# Designing a minibinder against bacterial serine O-acetyltransferase

The target is a bacterial serine O-acetyltransferase, the enzyme that acetylates serine on the way to cysteine. The sequence used may cover only one domain.

Target sequence: MHSIDIYHAVNLPDVFFLEHPVGSVFGRAEYGTNFFAMQNCTVGGNRDRKTGELFYPVIGDNVKMYSGSKIIGKSKIGNNVTLAANTYVKDIEIPDGATVFGQSPNLVVKFLK

Starting binder, 93 residues: SEISDDELARLLAEAFEVSVEEGRRLLRIAEESGADENEFYENLAEASAVNARAADSNNPEEIRAMKRRVLSRFVDGLDEEGAAEFKEIVRNF

Folding the sequences together gives this model.
Amino acid sequence: MHSIDIYHAVNLPDVFFLEHPVGSVFGRAEYGTNFFAMQNCTVGGNRDRKTGELFYPVIGDNVKMYSGSKIIGKSKIGNNVTLAANTYVKDIEIPDGATVFGQSPNLVVKFLK
Amino acid sequence: SEISDDELARLLAEAFEVSVEEGRRLLRIAEESGADENEFYENLAEASAVNARAADSNNPEEIRAMKRRVLSRFVDGLDEEGAAEFKEIVRNF
Repeated sequence: MHSIDIYHAVNLPDVFFLEHPVGSVFGRAEYGTNFFAMQNCTVGGNRDRKTGELFYPVIGDNVKMYSGSKIIGKSKIGNNVTLAANTYVKDIEIPDGATVFGQSPNLVVKFLK
Repeated sequence: SEISDDELARLLAEAFEVSVEEGRRLLRIAEESGADENEFYENLAEASAVNARAADSNNPEEIRAMKRRVLSRFVDGLDEEGAAEFKEIVRNF
């Protein structure tokens, strides 16, 4: 797998965030279209301590990461997911359309039907 | 899978910098006004970013503008009585 381009995910007509996220780290992951992130966000993989296998997130289309939110490890983020500020998601699947609060393992997930 | 009213009250209290009891009042106002649930959760997620942005910004006018926008989005979904009560509870926001 080759590099992921995280800078083309901003859709200016629909979402206004004035700057590329300062202090954010966008590591190895699969990123969908129209990815949006504010400052101090983190996306990154993790290693299985027993096998050494690298796990990395798979992120769907139209995902919004508000300030300080994190997507870590073997996480699968559905399309149209919004992470509230400081939400910490690790090694879990978030369904399409969800709005997520809190921190793993105590996430609060609300989604559209 | 359902978020509890206590957790929603805490999220509202944190976002609007009010007591948890006042957060419960805000939640009741939204429910009684028939606020759209999907808009409510998306607005709450955006409101959560105000305090995080304030920690990184040294521009108080930017933060004031964000607060006004967030509050406007919440009250636009309420009836007139609900909007007035909501604004009174968060008058220092």

The target site combines strand residues T99, F101, V108 and K110 with loop residues M38, Y66, S67, T82, A84, A85, N86, G97, G102 and L112. All structures and outcomes here are computed from models of the interface, not measured. Each mutant is compared with the baseline, the best design up to that point. The first baseline is the starting binder, which has no reliably predicted position on the target.

## 1. E7->L

With E7->L, the binder is predicted to bind more weakly. The substitution trades an acid for a hydrophobic side chain in helix 1. Neither version docks convincingly, so contacts cannot explain the difference, and the baseline stays.

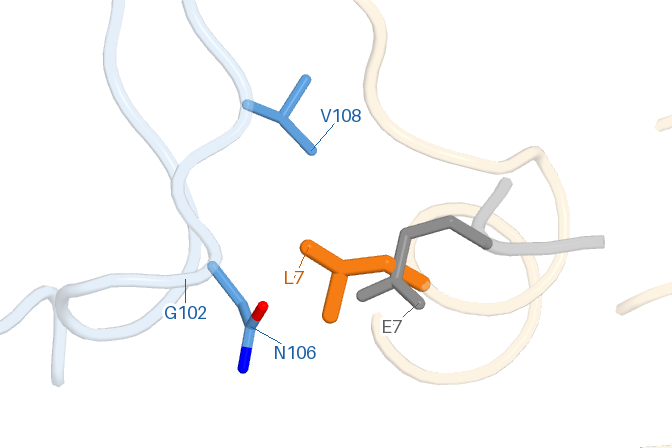
E7->L near target G102, N106 and V108, with the old side chain gray, the new one orange and target residues blue. Dashes in these pictures mark polar contacts in a single prediction; only those that persist from model to model count as bonds in the text.

## 2. S48->M

S48->M reduces predicted binding and is dropped. A small hydroxyl side chain in helix 3 becomes long and nonpolar, but the binder's placement is too uncertain, before and after, to give a structural reason.

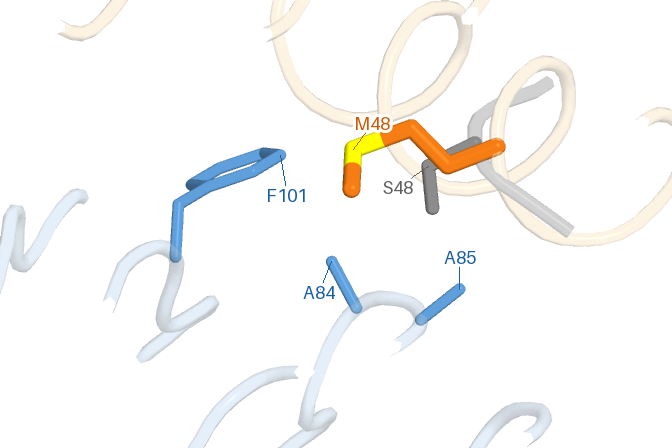
S48->M with target A84, A85 and F101.

## 3. E37->D

The E37->D mutant is predicted to bind more weakly, so the starting binder remains the baseline. This helix 3 residue keeps its charge and shortens by one carbon. Again there is no dependable complex to interpret.

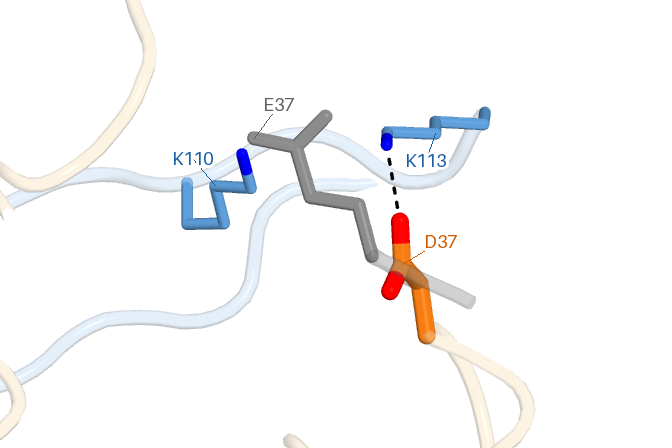
E37->D with target K110 and K113.

## 4. A49->E

A49->E improves predicted binding, and the binder now takes a defined position on the target. The new glutamate in helix 3 lies against target M38, Y66 and S67, and hydrogen bonds to both the backbone and the side chain of S67. Alanine has neither the reach nor the polar atoms for this, so the carboxylate probably anchors the helix to that loop. E49 enters the baseline.

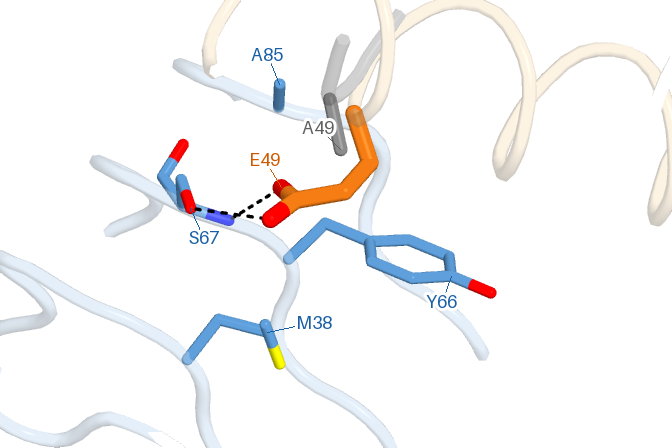
A49->E with target M38, Y66, S67 and A85.

## 5. I3->Y + A45->Y

For I3->Y + A45->Y, predicted binding is reduced. In helix 1, I3 rests on target V108 and K110, whereas Y3 meets N106. In helix 3, Y45 keeps the alanine's contacts with target Y66, A84 and F101 and adds T99.

The whole binder shifts. Its Y41 moves from target T99 to F101, its N38 gains a hydrogen bond to the backbone of target K113, and its S48 loses one to the backbone of target A85. A ring may be too bulky at position 45, though either tyrosine could be responsible. Neither is kept.

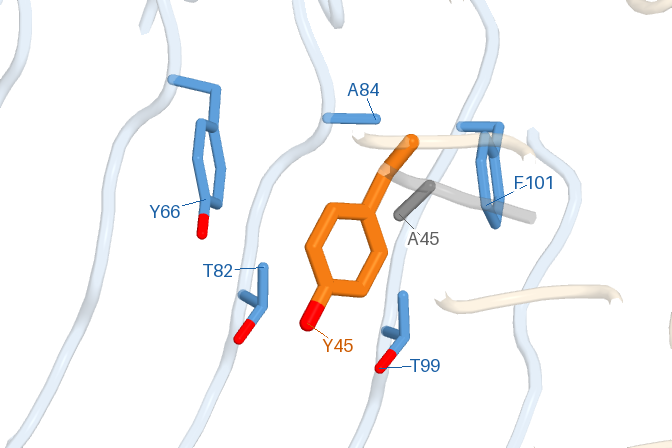
A45->Y with target Y66, T82, A84, T99 and F101.

## 6. A52->G

A52->G is predicted to weaken binding and is discarded. The alanine only grazes target S67 and A85, yet without it the binder has no reliable placement. Glycine favors helices less than alanine does, so it may loosen helix 3 one turn from the binder's E49.

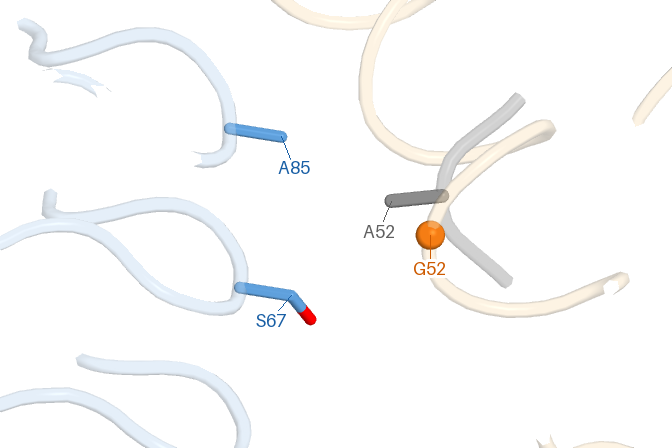
A52->G with target S67 and A85.

## 7. E2->I + E7->D + E42->D

Together, E2->I + E7->D + E42->D lower predicted binding, and the baseline holds. Binder position 2 makes no lasting target contact in either form. D7 sits against target V108, which E7 only brushes, and position 42 remains at the edge of target T99. An acid beside a valine may be a poor match, but these small differences do not clearly explain the result.

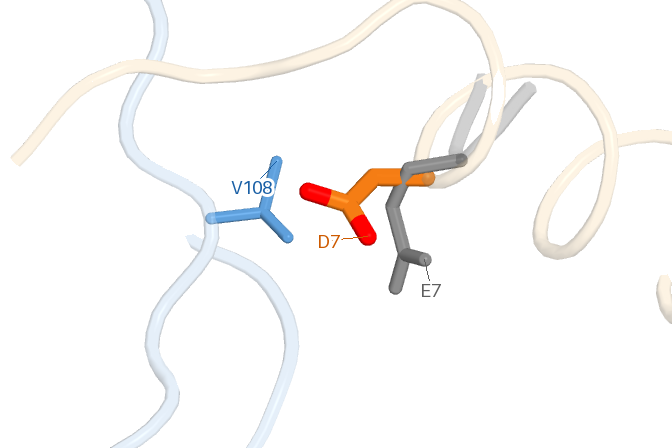
E7->D with target V108.

## 8. E46->F

E46->F leaves predicted binding essentially unchanged and is not adopted. Both side chains make only glancing contact with target Y66. This helix 3 position seems too peripheral for an added ring to find useful packing.

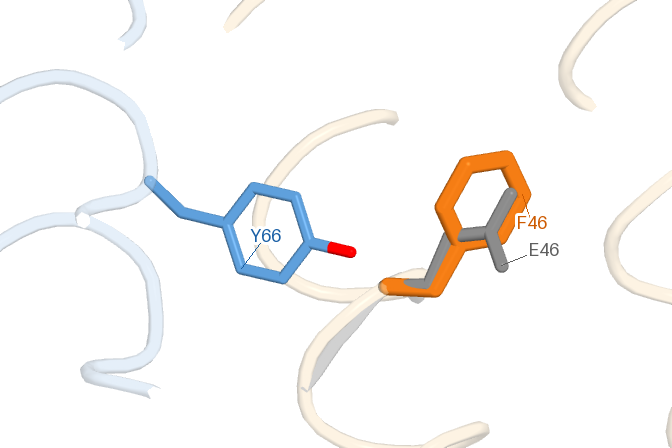
E46->F with target Y66.

## 9. E42->Q

The E42->Q mutant is predicted to bind more tightly. The glutamate in helix 3 hardly reaches target T99, while glutamine hydrogen bonds to both T82 and T99. The two side chains are similar in length, but the amide is neutral and can donate as well as accept hydrogen bonds, which likely suits the threonines. Q42 joins E49 in the baseline.

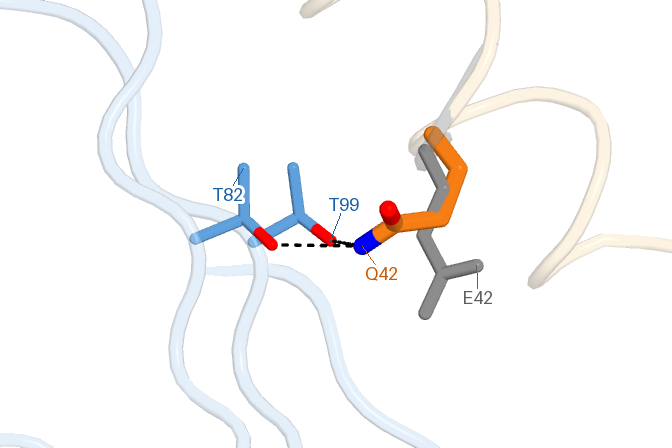
E42->Q with target T82 and T99.

## 10. L11->I + E37->L + A45->V

Predicted binding is improved by L11->I + E37->L + A45->V. In helix 1, I11 keeps the leucine's contact with target F101 but gives up V108. Position 37 skims target L112 before and after. V45 adds target T82 to the alanine's partners Y66, A84 and F101.

Elsewhere, binder E7 gains target G102 and binder L8 gains F101, while binder I3 leaves V108. The binder's Y41 trades target T99 for L112, and its Q42 loses the bond to T82. Better nonpolar packing around target F101 is a plausible cause, but no single substitution can be credited. All three pass into the baseline.

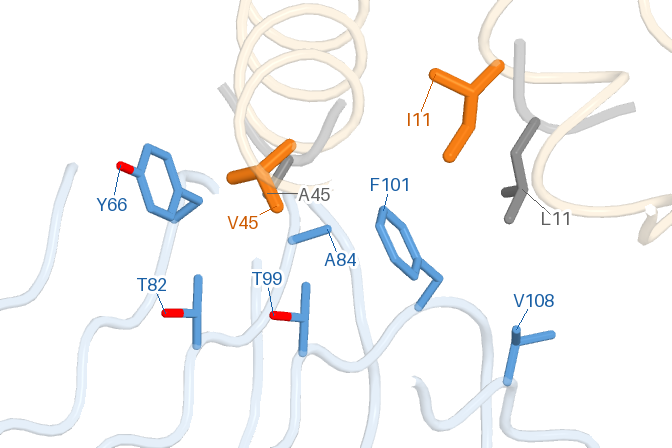
A45->V and L11->I with target Y66, T82, A84, T99, F101 and V108.

## 11. Y41->F + V45->T + E49->Y

Y41->F + V45->T + E49->Y is predicted to bind far more weakly, and no trustworthy complex forms. In the baseline, Y41 lies on target K110 and L112, V45 sits among Y66, T82, A84 and F101, and E49 bonds to S67. The mutant removes a hydroxyl at 41, adds one to the largely nonpolar setting of 45, and takes away the carboxylate at 49. That last loss is a likely contributor, given mutant 4, though the others may matter too. All are rejected.

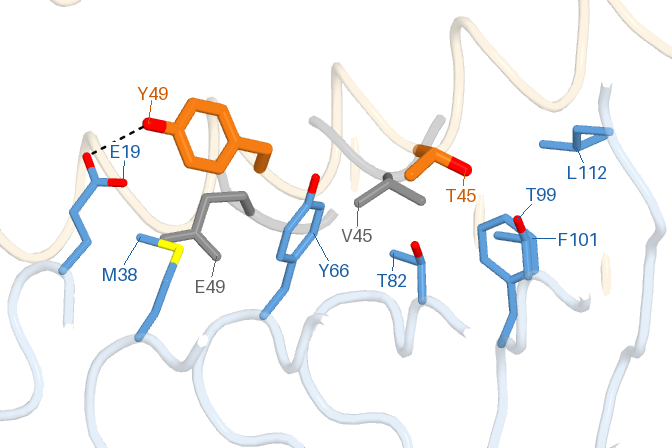
E49->Y and V45->T with target residues including M38, Y66, T82, T99 and F101.

## 12. I11->M + L44->I

With I11->M + L44->I, predicted binding falls sharply and the baseline is retained. Both positions still touch target F101, from helices 1 and 3 respectively. The losses lie elsewhere: binder Q42 no longer hydrogen bonds to target Y66, binder V45 leaves T82, and binder S48 loses its bond to the A85 backbone. Changing the shapes around the phenylalanine may unseat helix 3, even though both replacements are hydrophobic.

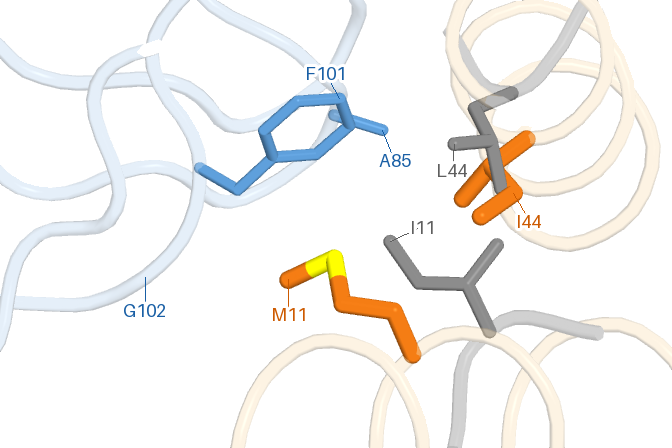
I11->M and L44->I with target A85, F101 and G102.

## 13. E2->Q + L44->S + R53->W

The mutant E2->Q + L44->S + R53->W is predicted to bind much more weakly and cannot be docked with confidence. In the baseline, the backbone of E2 hydrogen bonds to target K110, L44 presses on F101, and R53 just reaches Q39. Serine would leave a gap and a polar group beside the target's ring, making it a reasonable suspect, but its effect is not isolated. None of the three is kept.

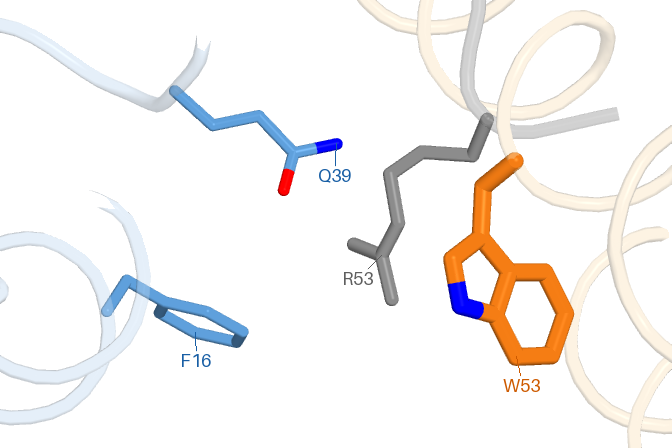
R53->W with target F16 and Q39, the mutant laid onto the baseline's pose.

## 14. E2->M + L8->F + S48->Q

E2->M + L8->F + S48->Q greatly reduces predicted binding and is set aside. M2 lacks the backbone hydrogen bond to target K110, while F8 keeps the leucine's partners F101 and V108. Q48 only brushes target A84, A85 and F101, without the serine's bond to the A85 backbone.

Binder E7 moves from target G102 to N106, and binder I11 gains V108. The binder's Q42 trades its bond to target Y66 for packing on L112, and its V45 leaves T82. The larger side chains may push both helices out of their earlier fit.

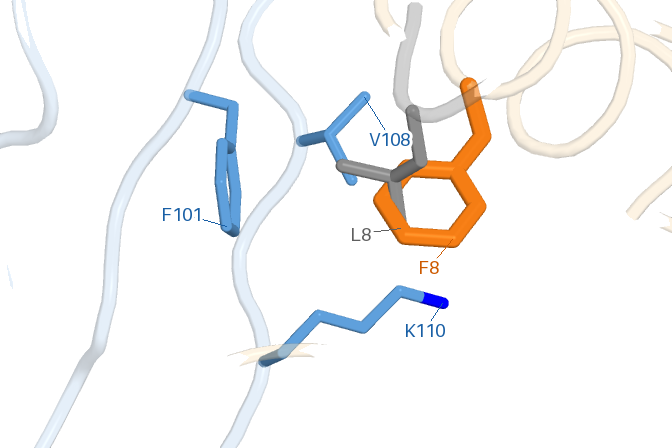
L8->F with target F101, V108 and K110.

## 15. E2->Q + L37->T + S48->L

For E2->Q + L37->T + S48->L, the prediction is weaker binding, so the baseline stands. Q2 and T37 make no consistent target contact, giving up the bond to target K110 and the light touch on L112. L48 reaches target F101 but cannot hydrogen bond to A85 as serine does.

Binder E7 again moves from target G102 to N106, and binder Q42 loses its bond to Y66. The binder's I11 gains target V108, and its Y41 gains F101 as its L8 leaves that ring. Methionine, glutamine and leucine at 48 all appear in mutants with reduced predicted binding, suggesting a need for a small hydrogen bond donor, although only methionine is tested alone.

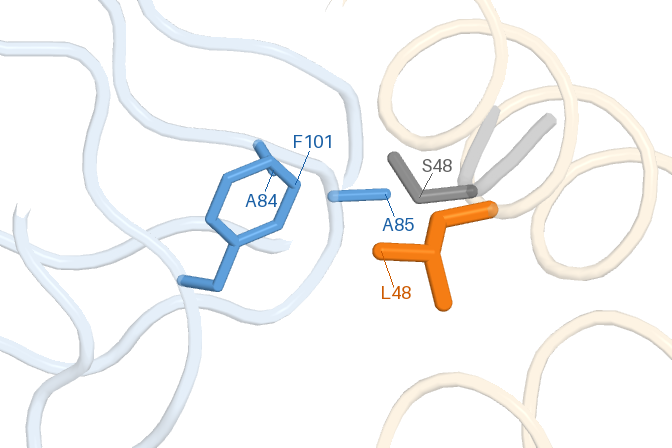
S48->L with target A84, A85 and F101.

## 16. E7->L + V45->A

E7->L + V45->A is predicted to bind more tightly and becomes the baseline. Position 7 moves from target G102 and V108 onto F101, a natural partner for leucine. The restored A45 keeps target Y66, A84 and F101 but lets go of T82.

Binder Q42 exchanges its bond to target Y66 for bonds to T82 and T99, perhaps because alanine leaves it more room. Binder Y41 returns from target L112 to T99, and binder S48 packs less on A85 while keeping its hydrogen bond. E7->L alone reduces predicted binding in mutant 1, so any benefit from the leucine probably depends on the rest of the interface. The two substitutions cannot be credited separately.

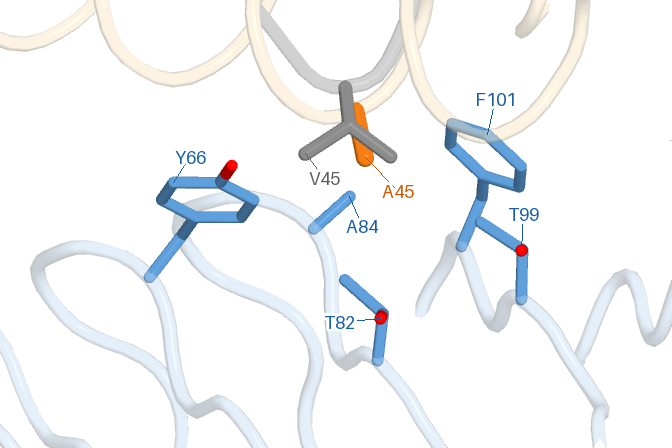
V45->A with target Y66, T82, A84, T99 and F101.

## 17. Y41->Q

Y41->Q causes a large drop in predicted binding and is not kept. The tyrosine lies against target T99 and K110, and with glutamine the binder has no dependable position. A broad ring can probably cover the threonine and the lysine's carbon chain in a way that a flexible amide cannot.

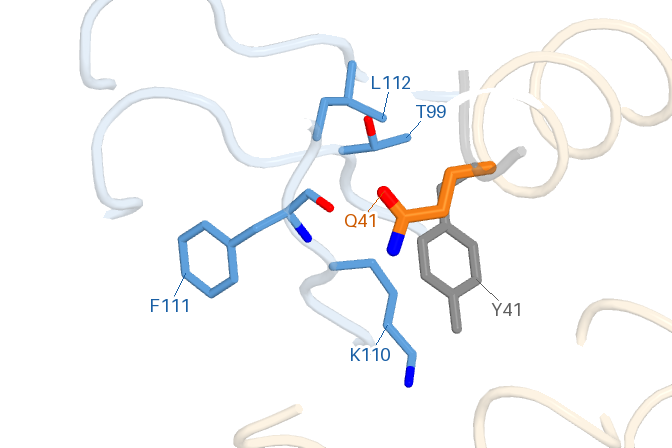
Y41->Q with target T99, K110, F111 and L112.

## The resulting design

The best design is mutant 16, which differs from the start by E7->L + L11->I + E37->L + E42->Q + A49->E. It is predicted to bind far more tightly than the starting binder, with a confidently modelled interface.

Final sequence: SEISDDLLARILAEAFEVSVEEGRRLLRIAEESGADLNEFYQNLAEASEVNARAADSNNPEEIRAMKRRVLSRFVDGLDEEGAAEFKEIVRNF

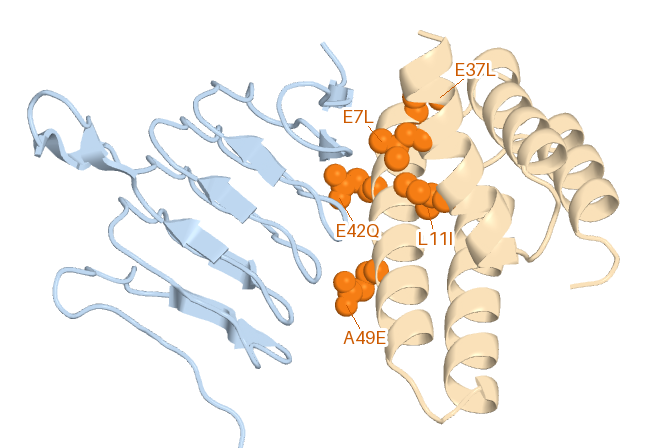
The whole final complex, with the target pale blue, the binder pale orange and side chains that differ from the start as orange spheres.

## What this target favors

The predictions favor a nonpolar cluster around target F101, supplied by binder L7, L8 and I11 in helix 1 and L44 and A45 in helix 3. At its edges, binder S4 and L8 meet target V108, and binder N38 meets L112. Position 45 appears to suit a small nonpolar residue, alanine or valine.

Along helix 3, the models favor glutamate at 49 for target S67, glutamine at 42 for target T82 and T99, and tyrosine at 41 against target T99 and K110. Each is supported by a single substitution. Serine at 48, bonded to the backbone of target A85, is also favored, on less direct evidence.

The predictions argue against glycine at 52, glutamine at 41 and larger side chains at 48. Bulk at 45 and reshaping or adding polarity at 44 also look unfavorable, though these are seen only in combined mutants. Extra hydrophobic surface offers little in itself: it seems to help where it fits around target F101 and leaves the hydrogen bonds of helix 3 in place.